# Tuning a minibinder against a Microbispora AMP-binding enzyme

The most distinctive residue at this site on the Microbispora AMP-binding enzyme is a helical arginine, which offers both a charged tip and a long stem to pack against. Nearby lie a hydrophobic patch and an exposed strand edge. All structures and binding outcomes here were computed, and none was measured experimentally.

Target sequence: MRGQPGGAGSPGPCGGSRFPEIADSLVIDTGQLGREGRLLLFVTLAEGAELSGELVSRLRTALRTELSPRHVPDEIHVVPGIPRTLSGKKLEVPVRKILLGTPVEKAANPDAMANPEVLAHFTPQQ

Starting 66-residue binder: DAEKDLLKALTKLLLSDVSPEEKREMLRRIYEKYKDEKDSGFKVSEKGNSLKIRFSDGVRLRVPVA

Backbone model:
Amino acid sequence: MRGQPGGAGSPGPCGGSRFPEIADSLVIDTGQLGREGRLLLFVTLAEGAELSGELVSRLRTALRTELSPRHVPDEIHVVPGIPRTLSGKKLEVPVRKILLGTPVEKAANPDAMANPEVLAHFTPQQ
Amino acid sequence: DAEKDLLKALTKLLLSDVSPEEKREMLRRIYEKYKDEKDSGFKVSEKGNSLKIRFSDGVRLRVPVA
């Protein structure tokens, strides 16, 4: 008789309350040993959210003032999803490898992922 | 203003439930509409399966197809 608990099945947004329009995010530093890289922010929009001018302005401000004072060029990437394992863990190392040029099929095993199709959005054609 | 209109069009594309082929056509139309924009503080380019917006303050926004 307890097939369905009342209330929300999921708690509130993960991460900070500063950007409720952002459902998920991933920060990658492409720096290598002895070489500076770029700091990249990948975001997914929350259900019902819009990519408004207000949101973009807040993201632009945060990138310039909060993410990295040493990495002047800042990039925001809106993606359909952040790559995660079937257990829900973010795939940071595979994404970094893909961004640095590793072919997608060598960087990650799609059978171990909840959302393998999103990896195509992380190629280094930037 | 053109930036606000662009962002509305991108939101519609991101949230649309249509085929990837239709999303690519929507993205191409957005690119064609704004590729010559000069007075709004942004430049639009198309690369791979994404639309990139470079703002005058140096920030880049990338919006994918599908």

That arginine is target R60, initially met by binder F55, D57 and V59. The binder's third strand paired with target D74, I76 and V78, while its first helix lay against target E50, L51, V56 and V78. Note that the binder had an R60 of its own. Each mutant was compared with the best design up to that point, called the reference.

## 1. F55L

Binder F55, on the second strand, rested against target V56 and R60. The prediction for replacing it with leucine: unfavorable. No reliable bound arrangement emerged, and F55 stayed. Leucine may lack the broad, flat face needed to cover the valine and the arginine stem.

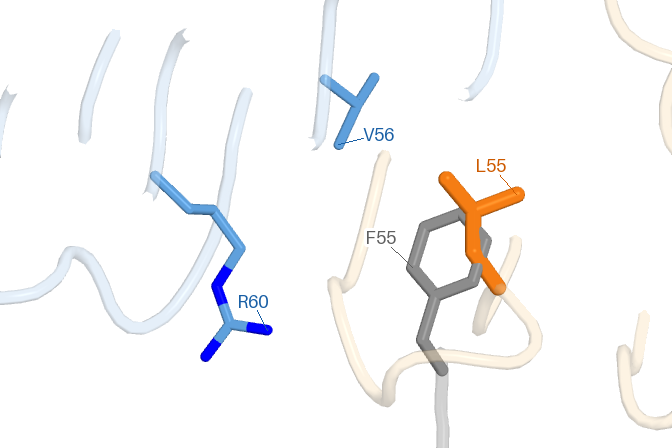
F55L beside target V56 and R60, with the old side chain gray, the new one orange and target residues blue. Here and below, any dashes link polar atoms that lie close in one sampled model; some don't hold up in repeat predictions, and the text doesn't count them.

## 2. K52S, V59D, A66W

Binder K52, on the second strand, had no consistent partner, third-strand V59 sat against target R60 and I76, and terminal A66 grazed target H121. With these replacements, the target was predicted to be held more weakly, so they were dropped. The mutant could not be placed with confidence. A carboxylate beside target I76 is a plausible cause, but the effects cannot be separated.

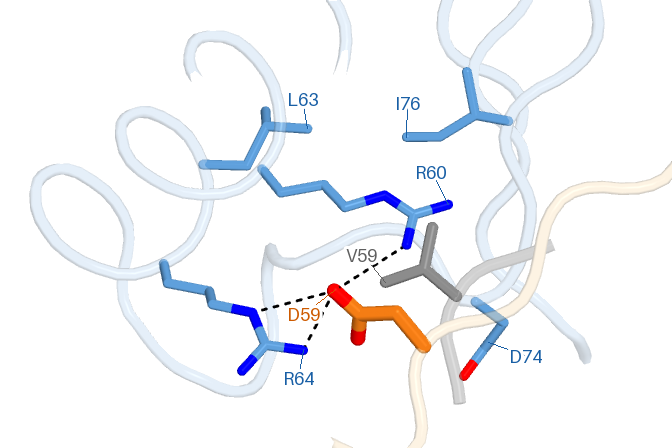
V59D among target R60, L63, R64, D74 and I76.

## 3. K47R, V59S, R62K

Besides V59, this mutant changed first-strand K47, which brushed target Q126, and third-strand R62, which lay on target H77 and shared backbone hydrogen bonds with I76 and V78. For predicted binding, the combination was detrimental and was discarded. Its position on the target was uncertain. Losing hydrophobic bulk at binder position 59 may have mattered, although the conservative swaps could also have contributed.

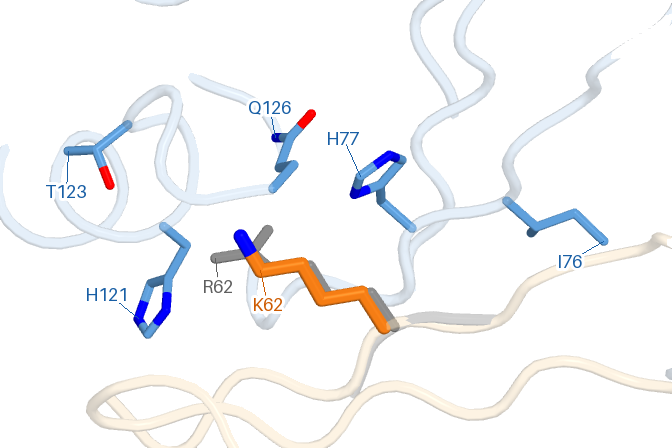
R62K, laid onto the earlier design's pose, near target I76, H77 and H121.

## 4. R62E

Here binder R62, the neighbor of target H77, had its charge reversed. Following the replacement, the modelled complex showed essentially unchanged binding, and the reference stood. Glutamate kept the strand pairing and hydrogen-bonded to target H77 and Q125, but approached the negative target E75. Those effects may have cancelled.

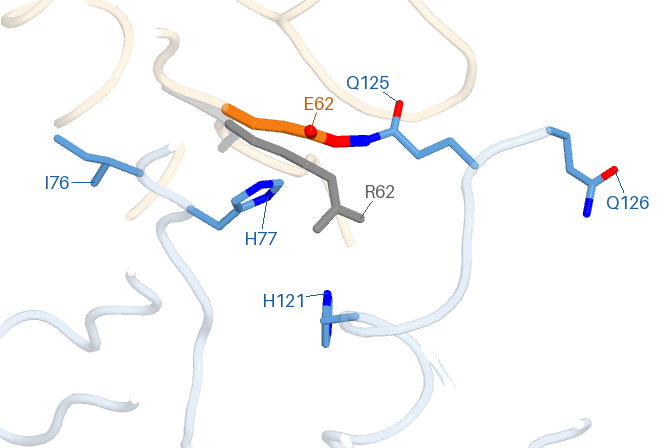
R62E with target I76, H77, H121, Q125 and Q126.

## 5. L15R

Binder L15, on the first helix, only skimmed target A49. With arginine installed, the design was predicted to be a far superior binder and became the reference. R15 lay against target G48 and hydrogen-bonded to the backbone of A49. Exposed loop carbonyls probably suit a long hydrogen-bond donor, whereas a leucine side chain has nothing to donate.

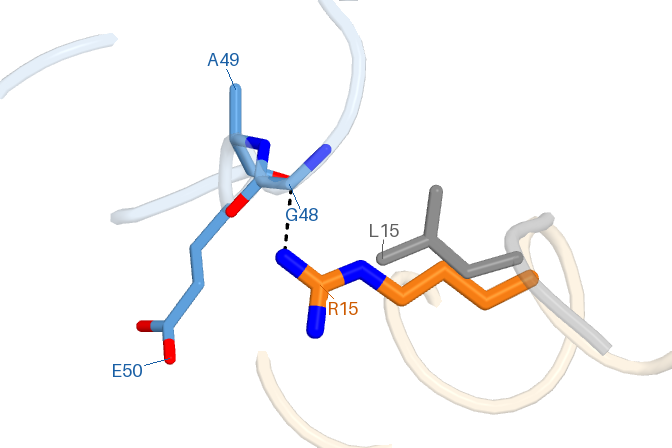
L15R beside target G48, A49 and E50.

## 6. F55Y

This replacement added a hydroxyl to the binder ring covering target V56 and R60. The computed verdict: favorable, and Y55 was carried forward. Tyrosine kept the same partners, while binder L7 gained contact with target S52. No hydrogen bond to the hydroxyl appeared, so the contacts do not clearly explain the gain.

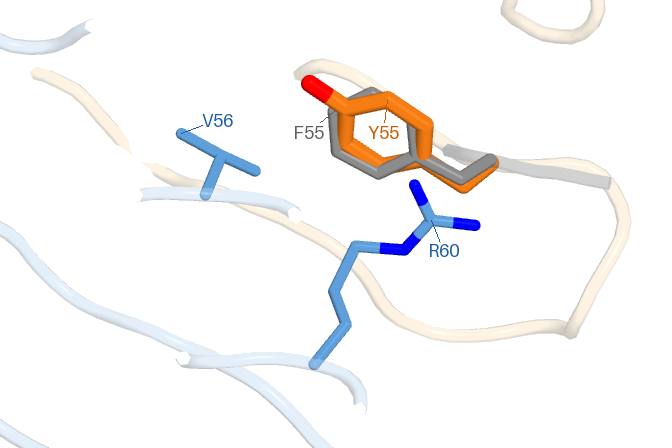
F55Y against target V56 and R60.

## 7. Y55D, V59D, L61F

Binder Y55 touched target V56 and R60, binder V59 touched target R60 and I76, and third-strand L61 touched target V56 and I76. With all three replaced, the expected hold on the target was weaker, and the reference was kept.

Both aspartates formed salt bridges with target R60, and F61 added target L51 and V78 to its partners. Other contacts shifted too: binder L7 left target V56, and binder R60 lost its backbone bond to target D74. The new charge pairs apparently did not repay the lost packing and strand pairing, though no single replacement can be blamed.

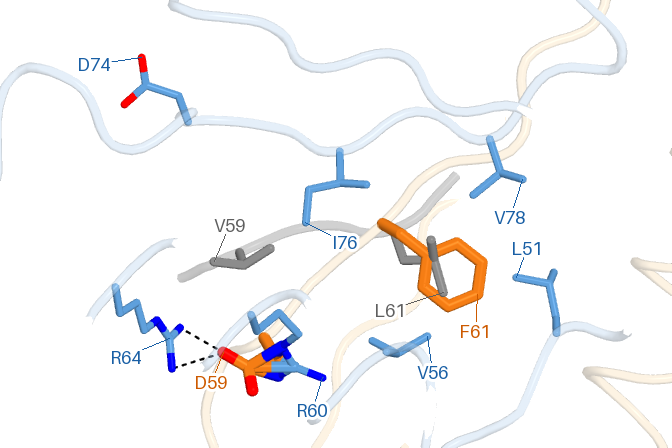
L61F and V59D with target L51, V56, R60, I76 and V78.

## 8. K4E

Binder K4, early in the first helix, had no lasting contact with the target. For modelled binding, glutamate was about neutral and was not retained. It made a hydrogen bond to the backbone of target G53, perhaps worth little more than the bonds to water it displaced.

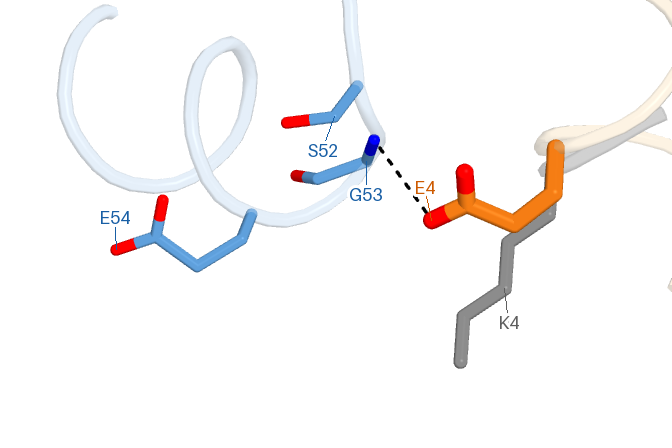
K4E near target S52, G53 and E54.

## 9. Y55H

Histidine took the place of the binder tyrosine spanning target V56 and R60. Following this replacement, the complex showed severely impaired predicted binding, so Y55 remained. H55 still met target R60 but lost V56. Taken with the leucine result, this suggests a need for a large, mostly nonpolar ring.

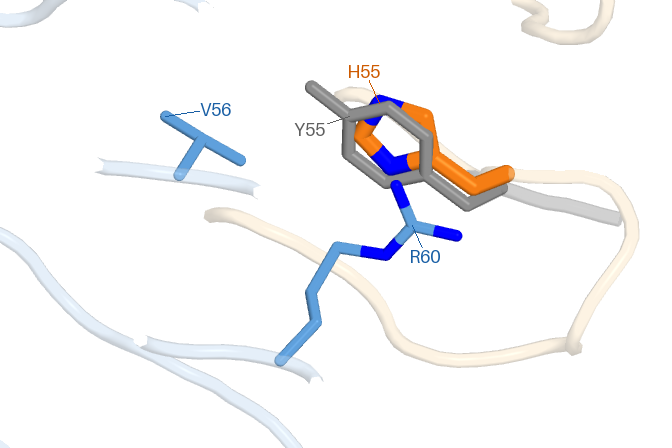
Y55H with target V56 and R60.

## 10. L7R

Binder L7, on the first helix, nestled among target L51, S52 and V56. With arginine there, the design was computed to be a far inferior binder and was set aside. No dependable complex was found. Most likely, this largely hydrophobic patch could not accommodate a long, charged side chain.

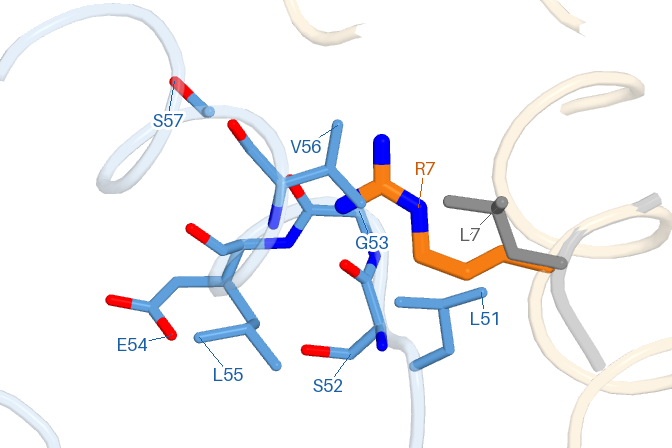
L7R, laid onto the earlier design's pose, near target L51, S52 and V56.

## 11. A66S

The binder's last residue, A66, made only glancing contact with target H121. The predicted result for serine: no appreciable effect, so alanine stayed. A backbone hydrogen bond to target H121 appeared, but a chain end may be too mobile to profit from it.

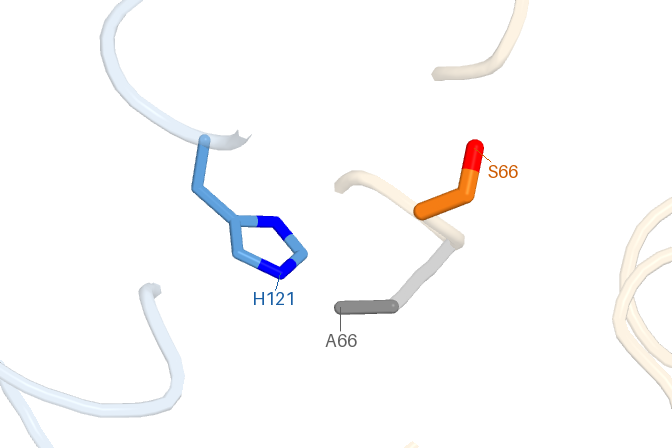
A66S beside target H121, with the old binder laid onto the new pose.

## 12. L14I, V59I, R60K

First-helix L14 touched target V78, and V59 touched target R60 and I76. Binder R60 paired with the backbone of target D74 and I76 and formed a salt bridge with E75. With these replacements, the target was predicted to be held more tightly, and the mutant became the reference.

I14 additionally reached target L45, and I59 reached target L63 and R64. K60 kept the backbone bonds and still lay along target E75, without the salt bridge. Fuller hydrophobic packing is the likely explanation, but the credit belongs to the set.

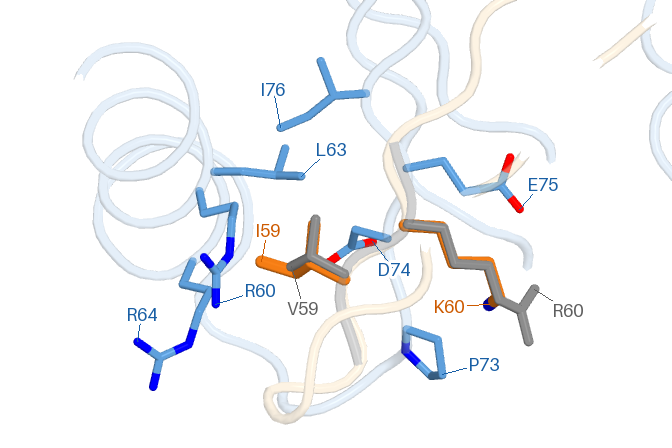
V59I and R60K with target R60, L63, R64, E75 and I76.

## 13. L7G, D57E, I59Q

Binder L7 covered target L51, S52 and V56. Binder loop residue D57 paired with the charge of target R60 and leaned on R64, while I59 sat among target R60, L63, R64 and I76. For computed binding, these replacements were strongly detrimental, and none was kept. The mutant had no convincing placement. Removing the leucine side chain and making position 59 polar could each have cost hydrophobic packing, and the role of D57E is unknown.

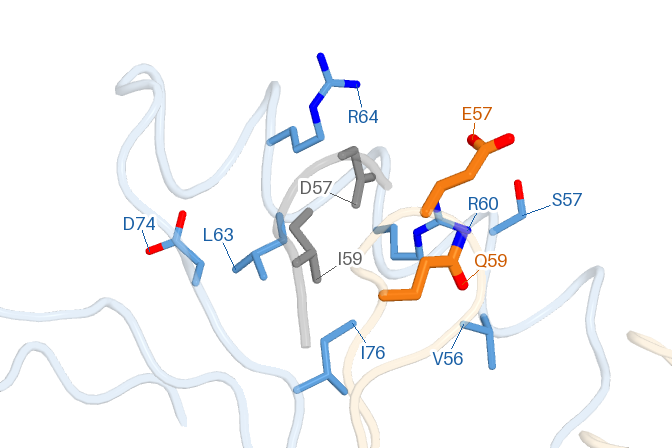
I59Q and D57E, laid onto the earlier design's pose, near target R60, L63, R64 and I76.

## 14. R62I

Binder R62, still lying on target H77 within the paired strand, became isoleucine. Afterward, predicted binding was roughly unchanged, and the reference stood. I62 touched target E75 and H77 and kept the backbone bonds, while binder I14 lost target V78. As with glutamate, the backbone seemed to matter more than the side chain.

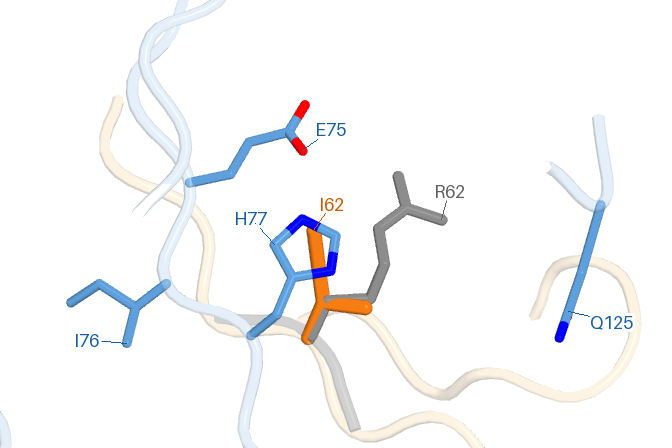
R62I with target E75, I76, H77 and Q125.

## 15. D57M, K60F, R62K

Binder D57 engaged target R60 and R64, while binder K60 and R62 supplied the strand pairing. With all three replaced, the design was expected to be a much poorer binder and was rejected.

M57 touched target R60 but could form no salt bridge. F60 lost the backbone bond to target D74, and K62 lost those to I76 and V78. Binder L7, I14 and Y55 also shed contacts. The paired strands appear to have partly unzipped, though which replacement caused this is unresolved.

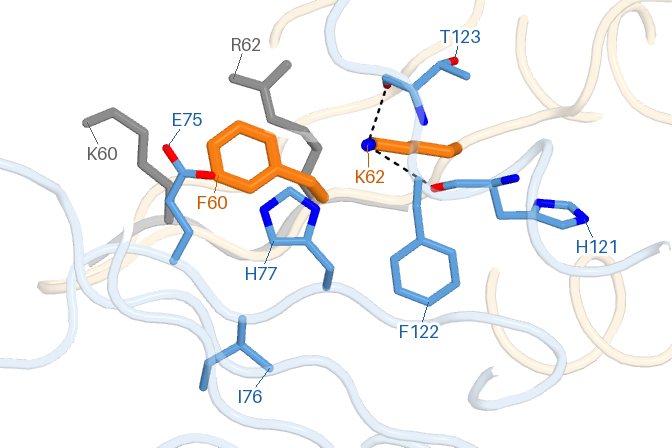
R62K and K60F near target E75, I76 and H77, with the old binder laid onto the new pose.

## 16. R15L

In the reference, binder R15 hydrogen-bonded to the backbone of target A46 and A49. The prediction for restoring leucine: highly unfavorable, so arginine stayed. L15 again merely brushed target A49, supporting the inference that bonds to this loop were the source of arginine's advantage.

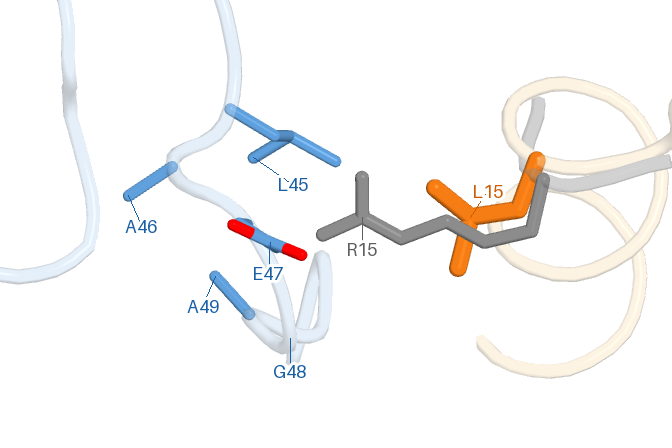
R15L beside target L45, A46, E47, G48 and A49.

## 17. I59N

Binder I59, surrounded by target R60, L63, R64 and I76, became asparagine. With this replacement, the modelled hold on the target was weaker, and isoleucine was retained. N59 touched only target R60, binder L7 lost target V56, and binder R62 came near the like-charged target R38. Since asparagine is only somewhat smaller, its polarity was probably much of the problem.

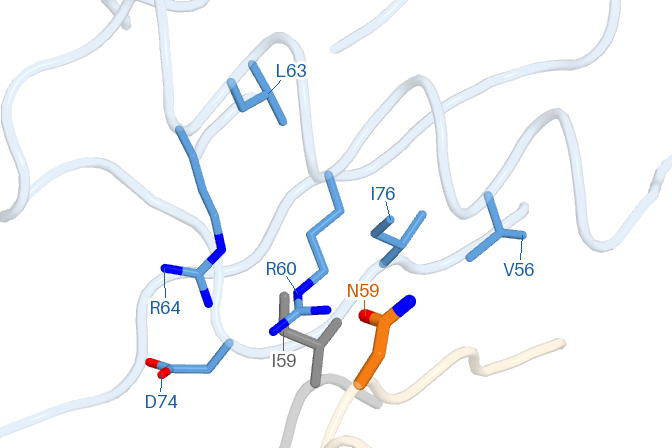
I59N among target V56, R60, L63, R64 and I76.

## The resulting design and what the target wants

The best design was mutant 12, carrying L14I, L15R, F55Y, V59I and R60K. Its interface was modelled confidently, and its predicted binding was far better than that of the start.

Final sequence: DAEKDLLKALTKLIRSDVSPEEKREMLRRIYEKYKDEKDSGFKVSEKGNSLKIRYSDGIKLRVPVA

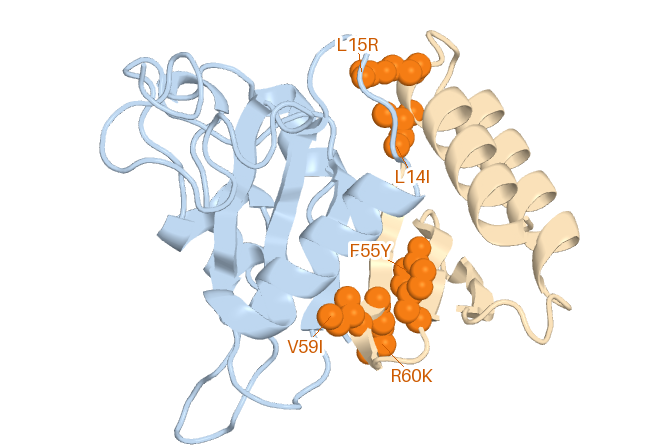
The final complex, with the target pale blue, the binder pale orange and side chains that differ from the start as orange spheres.

On the binder's first helix, the predictions favor arginine at 15 to bond with the target loop backbone at A46 and A49, and leucine at 7 against target L51 and V56. Around target R60, they favor a large aromatic at binder position 55, preferably tyrosine, and a branched hydrophobic residue at 59. Binder I14 and D57 fit their surroundings, although neither position was tested alone.

The predictions also favor keeping binder positions 60 and 62 paired with the target strand, with some freedom of side chain at 62. The things to avoid are arginine at 7, leucine at 15, smaller side chains at 55 and polar ones at 59, even when they offer target R60 a salt bridge. Extra hydrogen bonds near the binder's ends brought no clear predicted gain.